Antibody Fv variants against a bacterial 2Fe-2S ferredoxin

The target is a bacterial 2Fe-2S ferredoxin: MPKMTFIYPDGKRQEVEAPLGQSILEIARANDVPIEGACDGSLSCSTCHVIVEPGYYELLDPAAEDEEDMLDLAIGVTKTSRLGCQVRMTEGLDGLTVTLSEETADFYKG

The starting Fv, with each chain numbered sequentially: VH: QVQLVQSGAEVKKPGASVKVSCKAFGYIFTSRYLHWVRQAPGQGLEWVGWINPKSGRTRYAQKFQGRVTMTRDTSISTAYMELSRLRSDDTAVYYCAREGDKPFWPLASWGQGTMVTVSS VL: DIQMTQSPSSVSASVGDRVTIACQASQYIYDMVNWYQQRPGKAPQLLIYKASSLQSGVPSRFSGSGSGTDFTLTINSLQPEDFATYYCQQDYEYSDTFGGGTKLEIK

All structures and binding changes here are computed predictions, not measurements.

1. In what direction, if any, would light-chain Asp91Tyr/Tyr94Ser move binding? Asp91 forms a salt bridge with target Lys79, and Tyr94 lies along the target loop from Val77 to Lys79. Predicted binding moves sharply downward, so the starting design stays. The mutant cannot be placed reliably on the target. Losing the charge pair, the aromatic packing or both could be responsible.

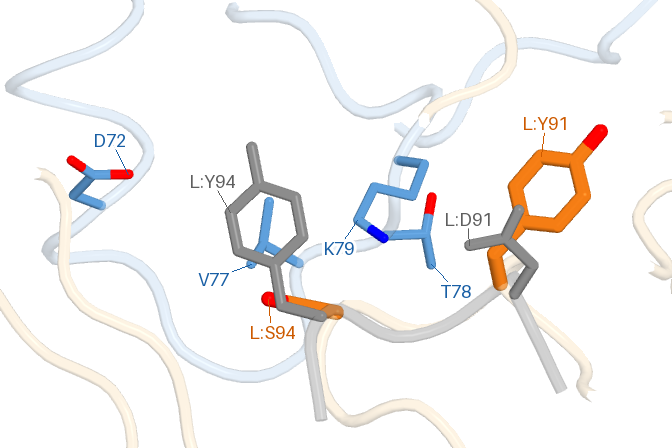
Light-chain Asp91Tyr/Tyr94Ser, with old side chains gray, new ones orange, and target Asp72, Val77, Thr78 and Lys79 blue. In every panel, a dashed line is a polar contact in that particular model; the text goes by what most predictions agree on, which may be fewer bonds.

2. Following heavy-chain Trp105Glu and light-chain Tyr92Phe, how does the binder compare with the starting design? Trp105 rests against target Tyr57 and Lys79, while Tyr92 touches target Thr78 and shares a backbone hydrogen bond with Lys79. It is predicted to bind worse. No dependable pose emerges. Trading a large ring for a carboxylate near an acidic surface seems the harsher change, but the two effects cannot be separated.

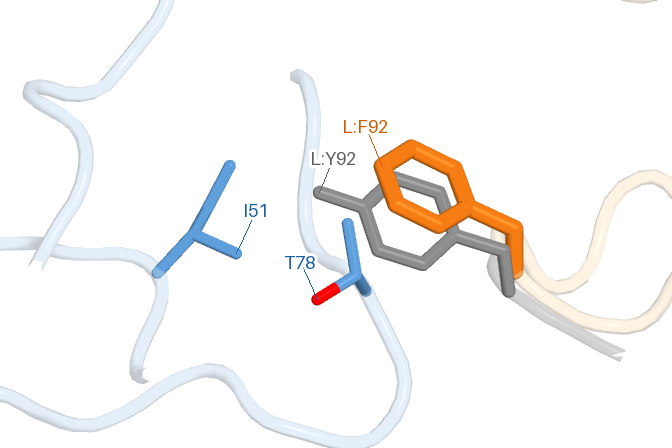
Light-chain Tyr92Phe, overlaid on the earlier design's pose, with target Ile51 and Thr78.

3. How does binding shift, if at all, with heavy-chain Arg59Leu? Arg59, in CDR-H2, hydrogen-bonds to the backbone of target Asp72 and Ala74. Computed binding shifts far downward, and the binder's placement becomes uncertain. Leucine's side chain cannot donate hydrogen bonds, which probably costs the binder an anchor.

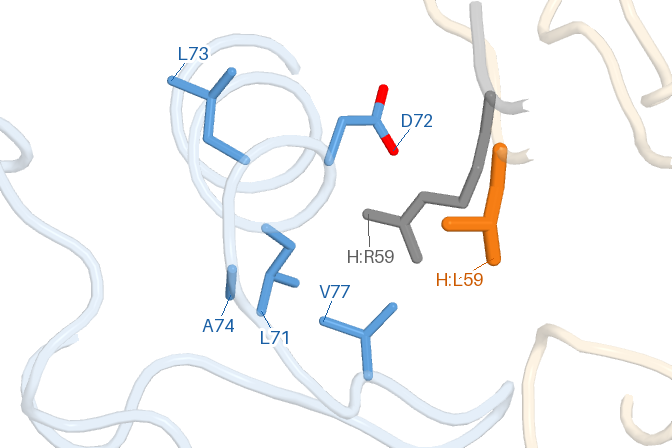
Heavy-chain Arg59Leu with target Leu71 through Ala74 and Val77.

4. Is light-chain Asp96Arg likely to harm binding? Asp96, in CDR-L3, makes a salt bridge with target Lys79. Yes, the prediction is weaker binding. There is no trustworthy pose to inspect, but reversing the charge plausibly turns attraction to that lysine into repulsion.

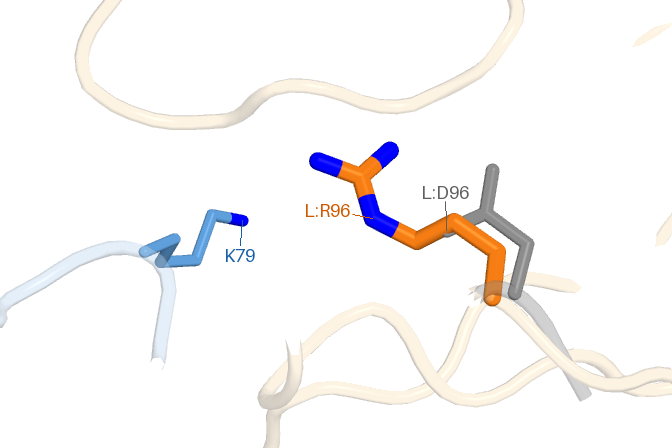
Light-chain Asp96Arg with target Lys79.

5. If light-chain Asp31Tyr were made, would binding suffer? Asp31, in CDR-L1, has no consistent contact with the target. No, predicted binding improves, and this mutant becomes the best design so far. Tyr31 packs against target Pro54 and hydrogen-bonds to Glu58 and the backbone of Pro54 and Gly55. Its longer, uncharged side chain probably suits this acidic patch, outweighing a lost salt bridge between heavy-chain Lys102 and target Glu68.

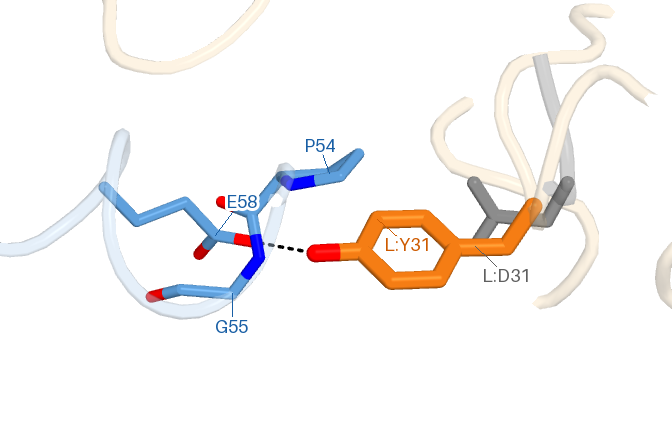
Light-chain Asp31Tyr with target Pro54, Gly55 and Glu58.

6. Which way, if any, would light-chain Tyr92His move binding? Tyr92 leans on target Thr78 and pairs backbone to backbone with Lys79. Modelled binding moves downward. Histidine keeps both interactions, although heavy-chain Arg57 loses contact with target Asp72. The local contacts do not explain the decline.

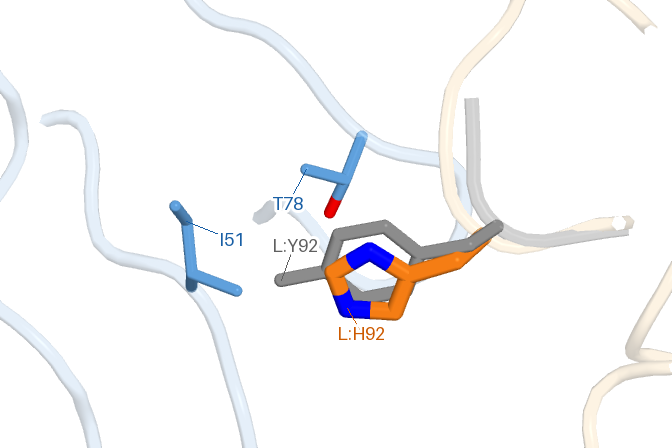
Light-chain Tyr92His with target Ile51 and Thr78.

7. After light-chain Tyr30Asn, how does the binder compare with the best design so far? Tyr30, in CDR-L1, covers target Glu53 and Pro54. It is predicted to bind far worse, with no well-defined position on the target. Small, polar asparagine probably cannot replace the broad face that a ring offers to proline.

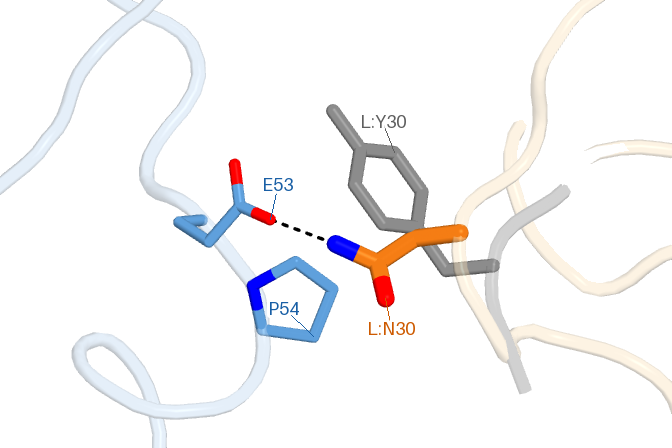
Light-chain Tyr30Asn with target Glu53 and Pro54.

8. What shift in binding, if any, comes with heavy-chain Tyr33Lys? In the best design so far, this CDR-H1 tyrosine only grazes target Asp72. Predicted binding shifts strongly upward, and the mutation is carried forward. Lys33 forms a salt bridge with Asp72, likely a better match for this acidic helix. Heavy-chain Phe104 also gains a backbone hydrogen bond to target Lys79, while some packing elsewhere on target Asp72, Lys79 and Thr80 is lost.

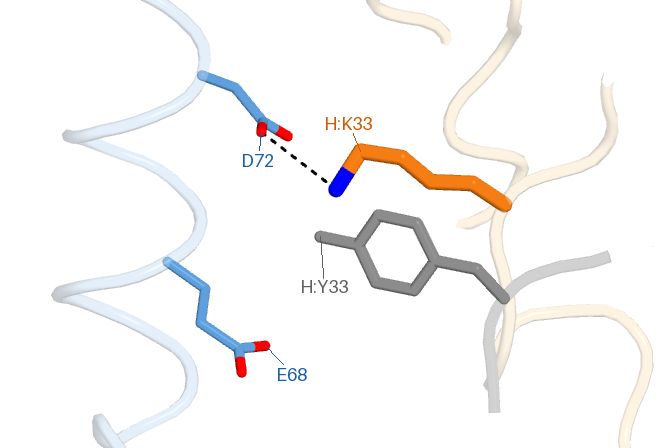
Heavy-chain Tyr33Lys with target Glu68 and Asp72.

9. Is heavy-chain Trp50Tyr/Phe104Ala likely to be harmful? Trp50 sits against target Asp72. Phe104, in CDR-H3, contacts target Tyr57, Glu58 and Thr80 besides its backbone bond to Lys79. Yes, binding is expected to be much weaker. Tyr50 hardly reaches Asp72, and Ala104 makes no lasting contact. Both smaller side chains probably give up useful packing, and the return of the salt bridge from heavy-chain Lys102 to target Glu68 does not compensate.

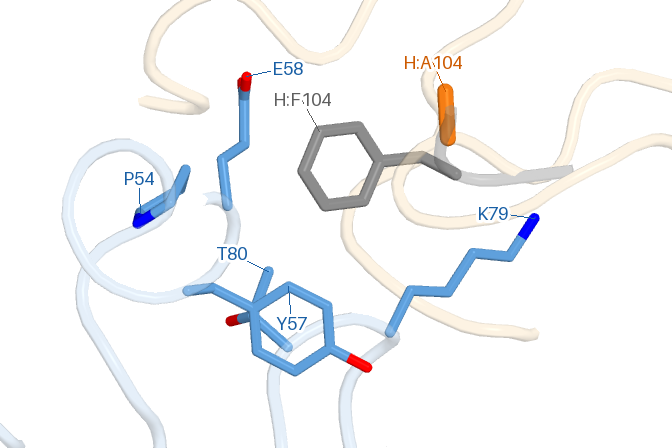
Heavy-chain Phe104Ala with target Pro54, Tyr57, Glu58, Lys79 and Thr80.

10. Would binding suffer with light-chain Tyr30Leu/Tyr92Val? Tyr30 lies over target Glu53 and Pro54, and Tyr92 meets target Thr78 and Lys79. Yes, computed binding suffers greatly. Leu30 keeps only Pro54, while Val92 retains its predecessor's contacts. Heavy-chain CDR-H3 also changes its grip: Pro103 picks up target Tyr57 and Glu58, but Phe104 loses Tyr57, Lys79 and Thr80. One or both light-chain rings may help seat that loop.

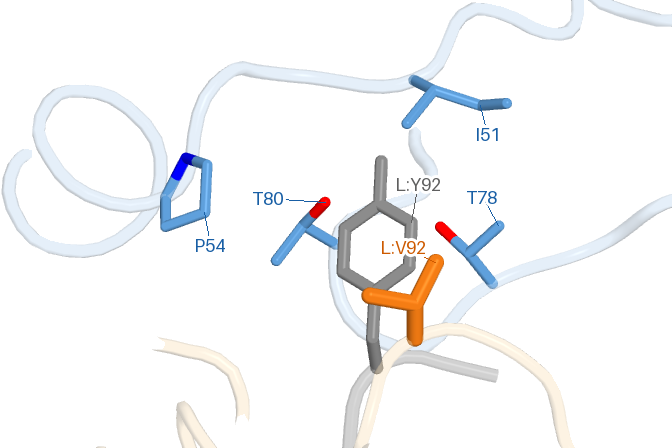
Light-chain Tyr92Val with target Ile51, Pro54, Thr78 and Thr80.

11. In what direction, if any, would light-chain Tyr92Thr move binding? Tyr92 still packs against target Thr78 and bonds to the Lys79 backbone. The predicted direction is downward. Thr92 only brushes those residues, and gains elsewhere, including a backbone hydrogen bond from heavy-chain Trp105 to target Lys79, do not make up for it. Together with the histidine result, this suggests that tyrosine's size matters here.

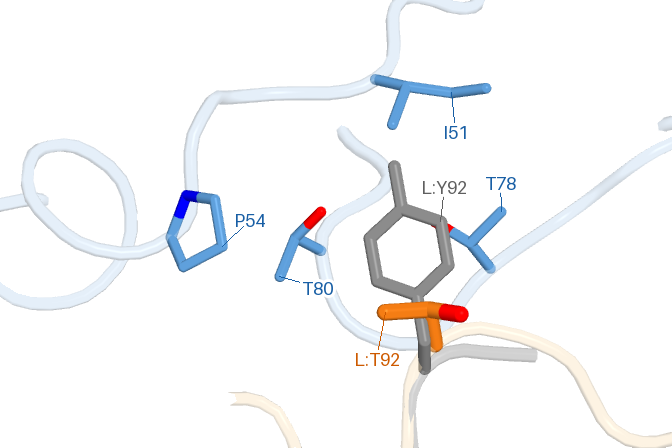
Light-chain Tyr92Thr with target Ile51, Pro54, Thr78 and Thr80.

12. Following light-chain Tyr30Trp/Tyr94Arg, how does the binder compare with the best design so far? Tyr30 contacts target Glu53 and Pro54, and Tyr94 contacts target Val77, Thr78 and Lys79. It is predicted to bind better, and both mutations are kept. Each new residue preserves the old packing. Arg94 adds salt bridges to target Glu68 and Asp72 and a hydrogen bond to the Thr78 backbone. Arginine's long stem and charged tip seem suited to spanning loop and helix, though the larger ring of Trp30 may also contribute.

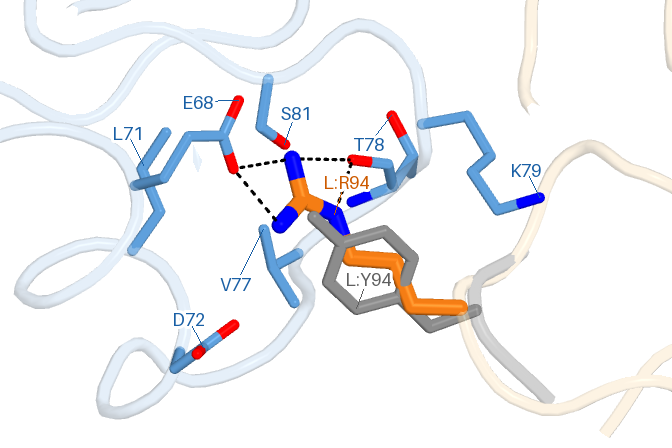
Light-chain Tyr94Arg with target Glu68, Asp72, Val77, Thr78 and Lys79.

13. How does binding shift, if at all, with heavy-chain Arg57His and light-chain Lys50Asp? Arg57 touches target Leu73, and Lys50 forms a salt bridge with target Glu58. Modelled binding shifts downward. His57 contacts target Asp69, Asp72 and Leu73, and Asp50 pairs with target Lys79. However, heavy-chain Phe104 loses target Glu58 and Thr80, and Trp105 loses Tyr57. That packing and the Glu58 bridge may be worth more than the new contacts, but neither mutation is tested alone.

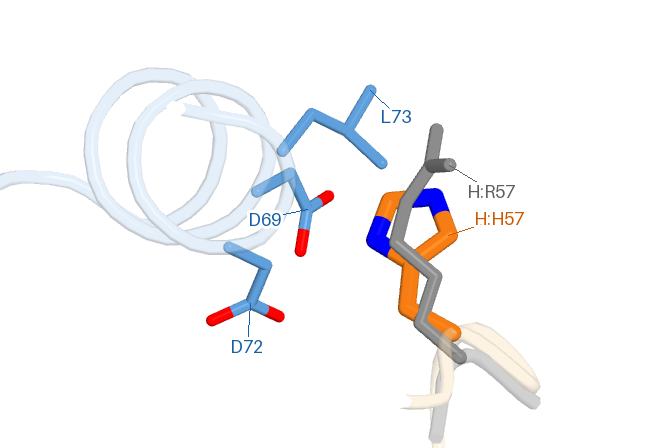
Heavy-chain Arg57His with target Asp69, Asp72 and Leu73.

14. Is light-chain Asp96Ile likely to hurt binding? By now Asp96 makes only marginal contact with target Lys79. No, it is predicted to be about neutral, and the best design so far keeps Asp96. Isoleucine's contact with Lys79 is just as faint. The acid appears dispensable in this design, so arginine's earlier penalty may reflect its positive charge, or a salt bridge that mattered more then.

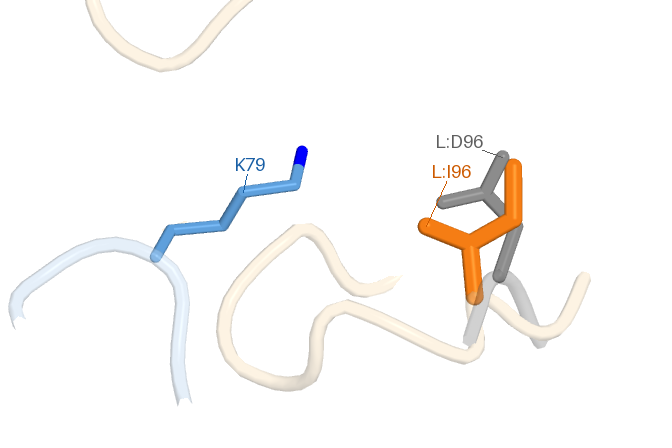
Light-chain Asp96Ile with target Lys79.

15. If heavy-chain Trp105Arg and light-chain Tyr31Arg were made, would binding suffer? Trp105 lies against target Tyr57 and Lys79, and Tyr31 hydrogen-bonds to target Pro54, Gly55 and Glu58. Yes, predicted binding falls steeply, and no reliable arrangement of the complex emerges. Even on an acidic target, positive charge apparently cannot stand in for this pair of rings, and Arg105 might also repel Lys79.

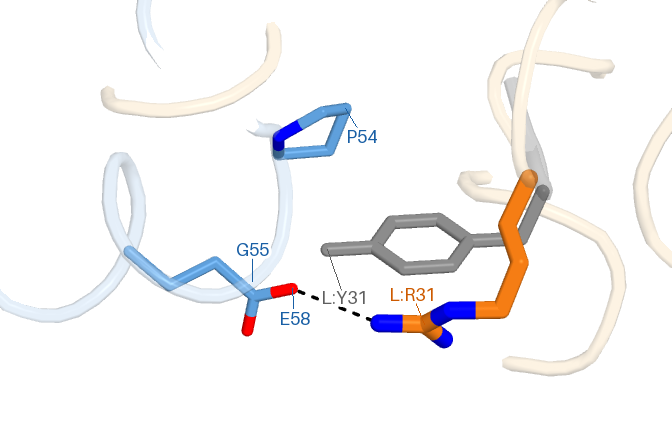
Light-chain Tyr31Arg with target Pro54, Gly55 and Glu58.

16. Which way, if any, would heavy-chain Phe104Asn move binding? Phe104 nestles among target Tyr57, Glu58 and Thr80, with a backbone hydrogen bond to Lys79. Computed binding moves far downward. Asn104 finds no stable partner, and neighbouring Trp105 loses target Tyr57. The phenyl ring probably both fills this site and supports the packing next to it.

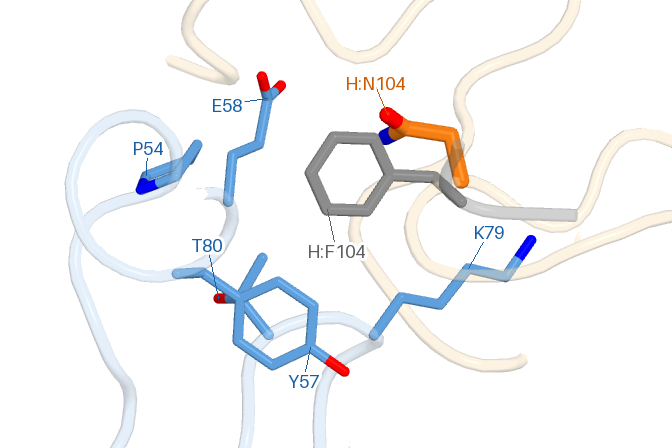
Heavy-chain Phe104Asn with target Pro54, Tyr57, Glu58, Lys79 and Thr80.

17. With heavy-chain Lys33Tyr/Phe104Arg, how does the binder compare with the best design so far? Lys33 pairs with target Asp72, and Phe104 engages target Tyr57, Glu58, Lys79 and Thr80. It is expected to bind worse. Tyr33 hydrogen-bonds to target Glu68 and Asp72. Arg104 forms a salt bridge with Glu68, while light-chain Arg94 loses its own. Exchanging one Glu68 partner for another probably does little to repay the lost ring and the lost Lys33 bridge.

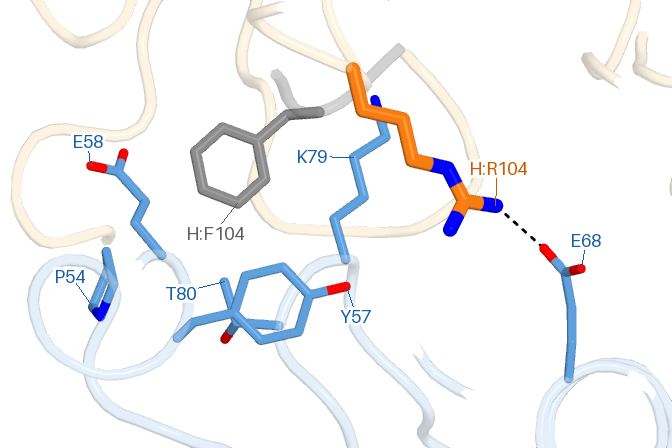
Heavy-chain Phe104Arg with target Tyr57, Glu58, Glu68, Lys79 and Thr80.

18. What shift in binding, if any, follows heavy-chain Phe104Leu? Phe104 packs between target Tyr57, Glu58 and Thr80 and makes its backbone bond to Lys79. Predicted binding shifts downward. Leu104 holds only Tyr57, which heavy-chain Trp105 no longer contacts. The penalty is milder than with asparagine, suggesting that hydrophobic bulk does part of the ring's job.

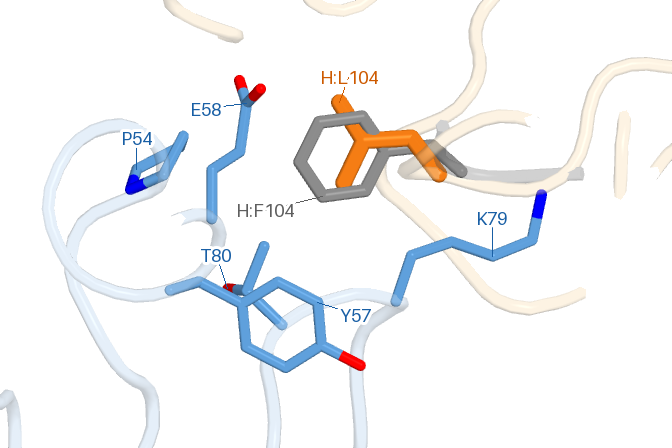
Heavy-chain Phe104Leu with target Pro54, Tyr57, Glu58, Lys79 and Thr80.

The best design overall is mutant 12, carrying heavy-chain Tyr33Lys and light-chain Tyr30Trp/Asp31Tyr/Tyr94Arg. It is predicted to bind far better than the starting design, and its interface is modelled with confidence.

Its sequence: VH: QVQLVQSGAEVKKPGASVKVSCKAFGYIFTSRKLHWVRQAPGQGLEWVGWINPKSGRTRYAQKFQGRVTMTRDTSISTAYMELSRLRSDDTAVYYCAREGDKPFWPLASWGQGTMVTVSS VL: DIQMTQSPSSVSASVGDRVTIACQASQYIWYMVNWYQQRPGKAPQLLIYKASSLQSGVPSRFSGSGSGTDFTLTINSLQPEDFATYYCQQDYERSDTFGGGTKLEIK

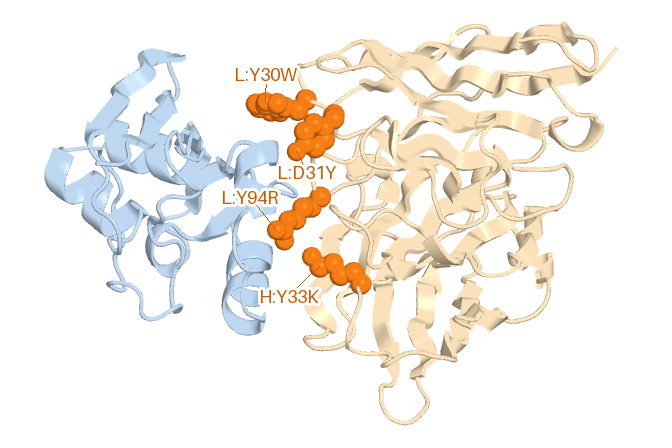
The whole final complex, with the target pale blue, the binder pale orange and side chains that differ from the start as orange spheres.

The predictions favor positive side chains facing the target's acidic stretch from Glu65 to Asp72. Heavy-chain Lys33 is the clearest case, joined by light-chain Arg94, whose gain comes only in company with Trp30. Nearby, heavy-chain position 59 favors arginine, which can hydrogen-bond to the target backbone.

Around target Pro54, Tyr57 and Glu58, they favor large aromatics: tryptophan or tyrosine at light-chain 30, a hydrogen-bonding tyrosine at light-chain 31, and phenylalanine at heavy-chain 104. Along the target loop from Val77 to Thr80, they favor tyrosine at light-chain 92. Heavy-chain Trp105 and light-chain Lys50 and Asp91 also look worth keeping, though the evidence comes only from paired mutations. Light-chain 96 tolerates isoleucine.

The predictions argue against shrinking the interface rings, exchanging those of CDR-H3 for charged residues, or putting arginine at light-chain 96, by target Lys79. New salt bridges accompany better predicted binding when they replace a weak contact or preserve the existing packing, but not when they cost CDR-H3 its aromatic contacts.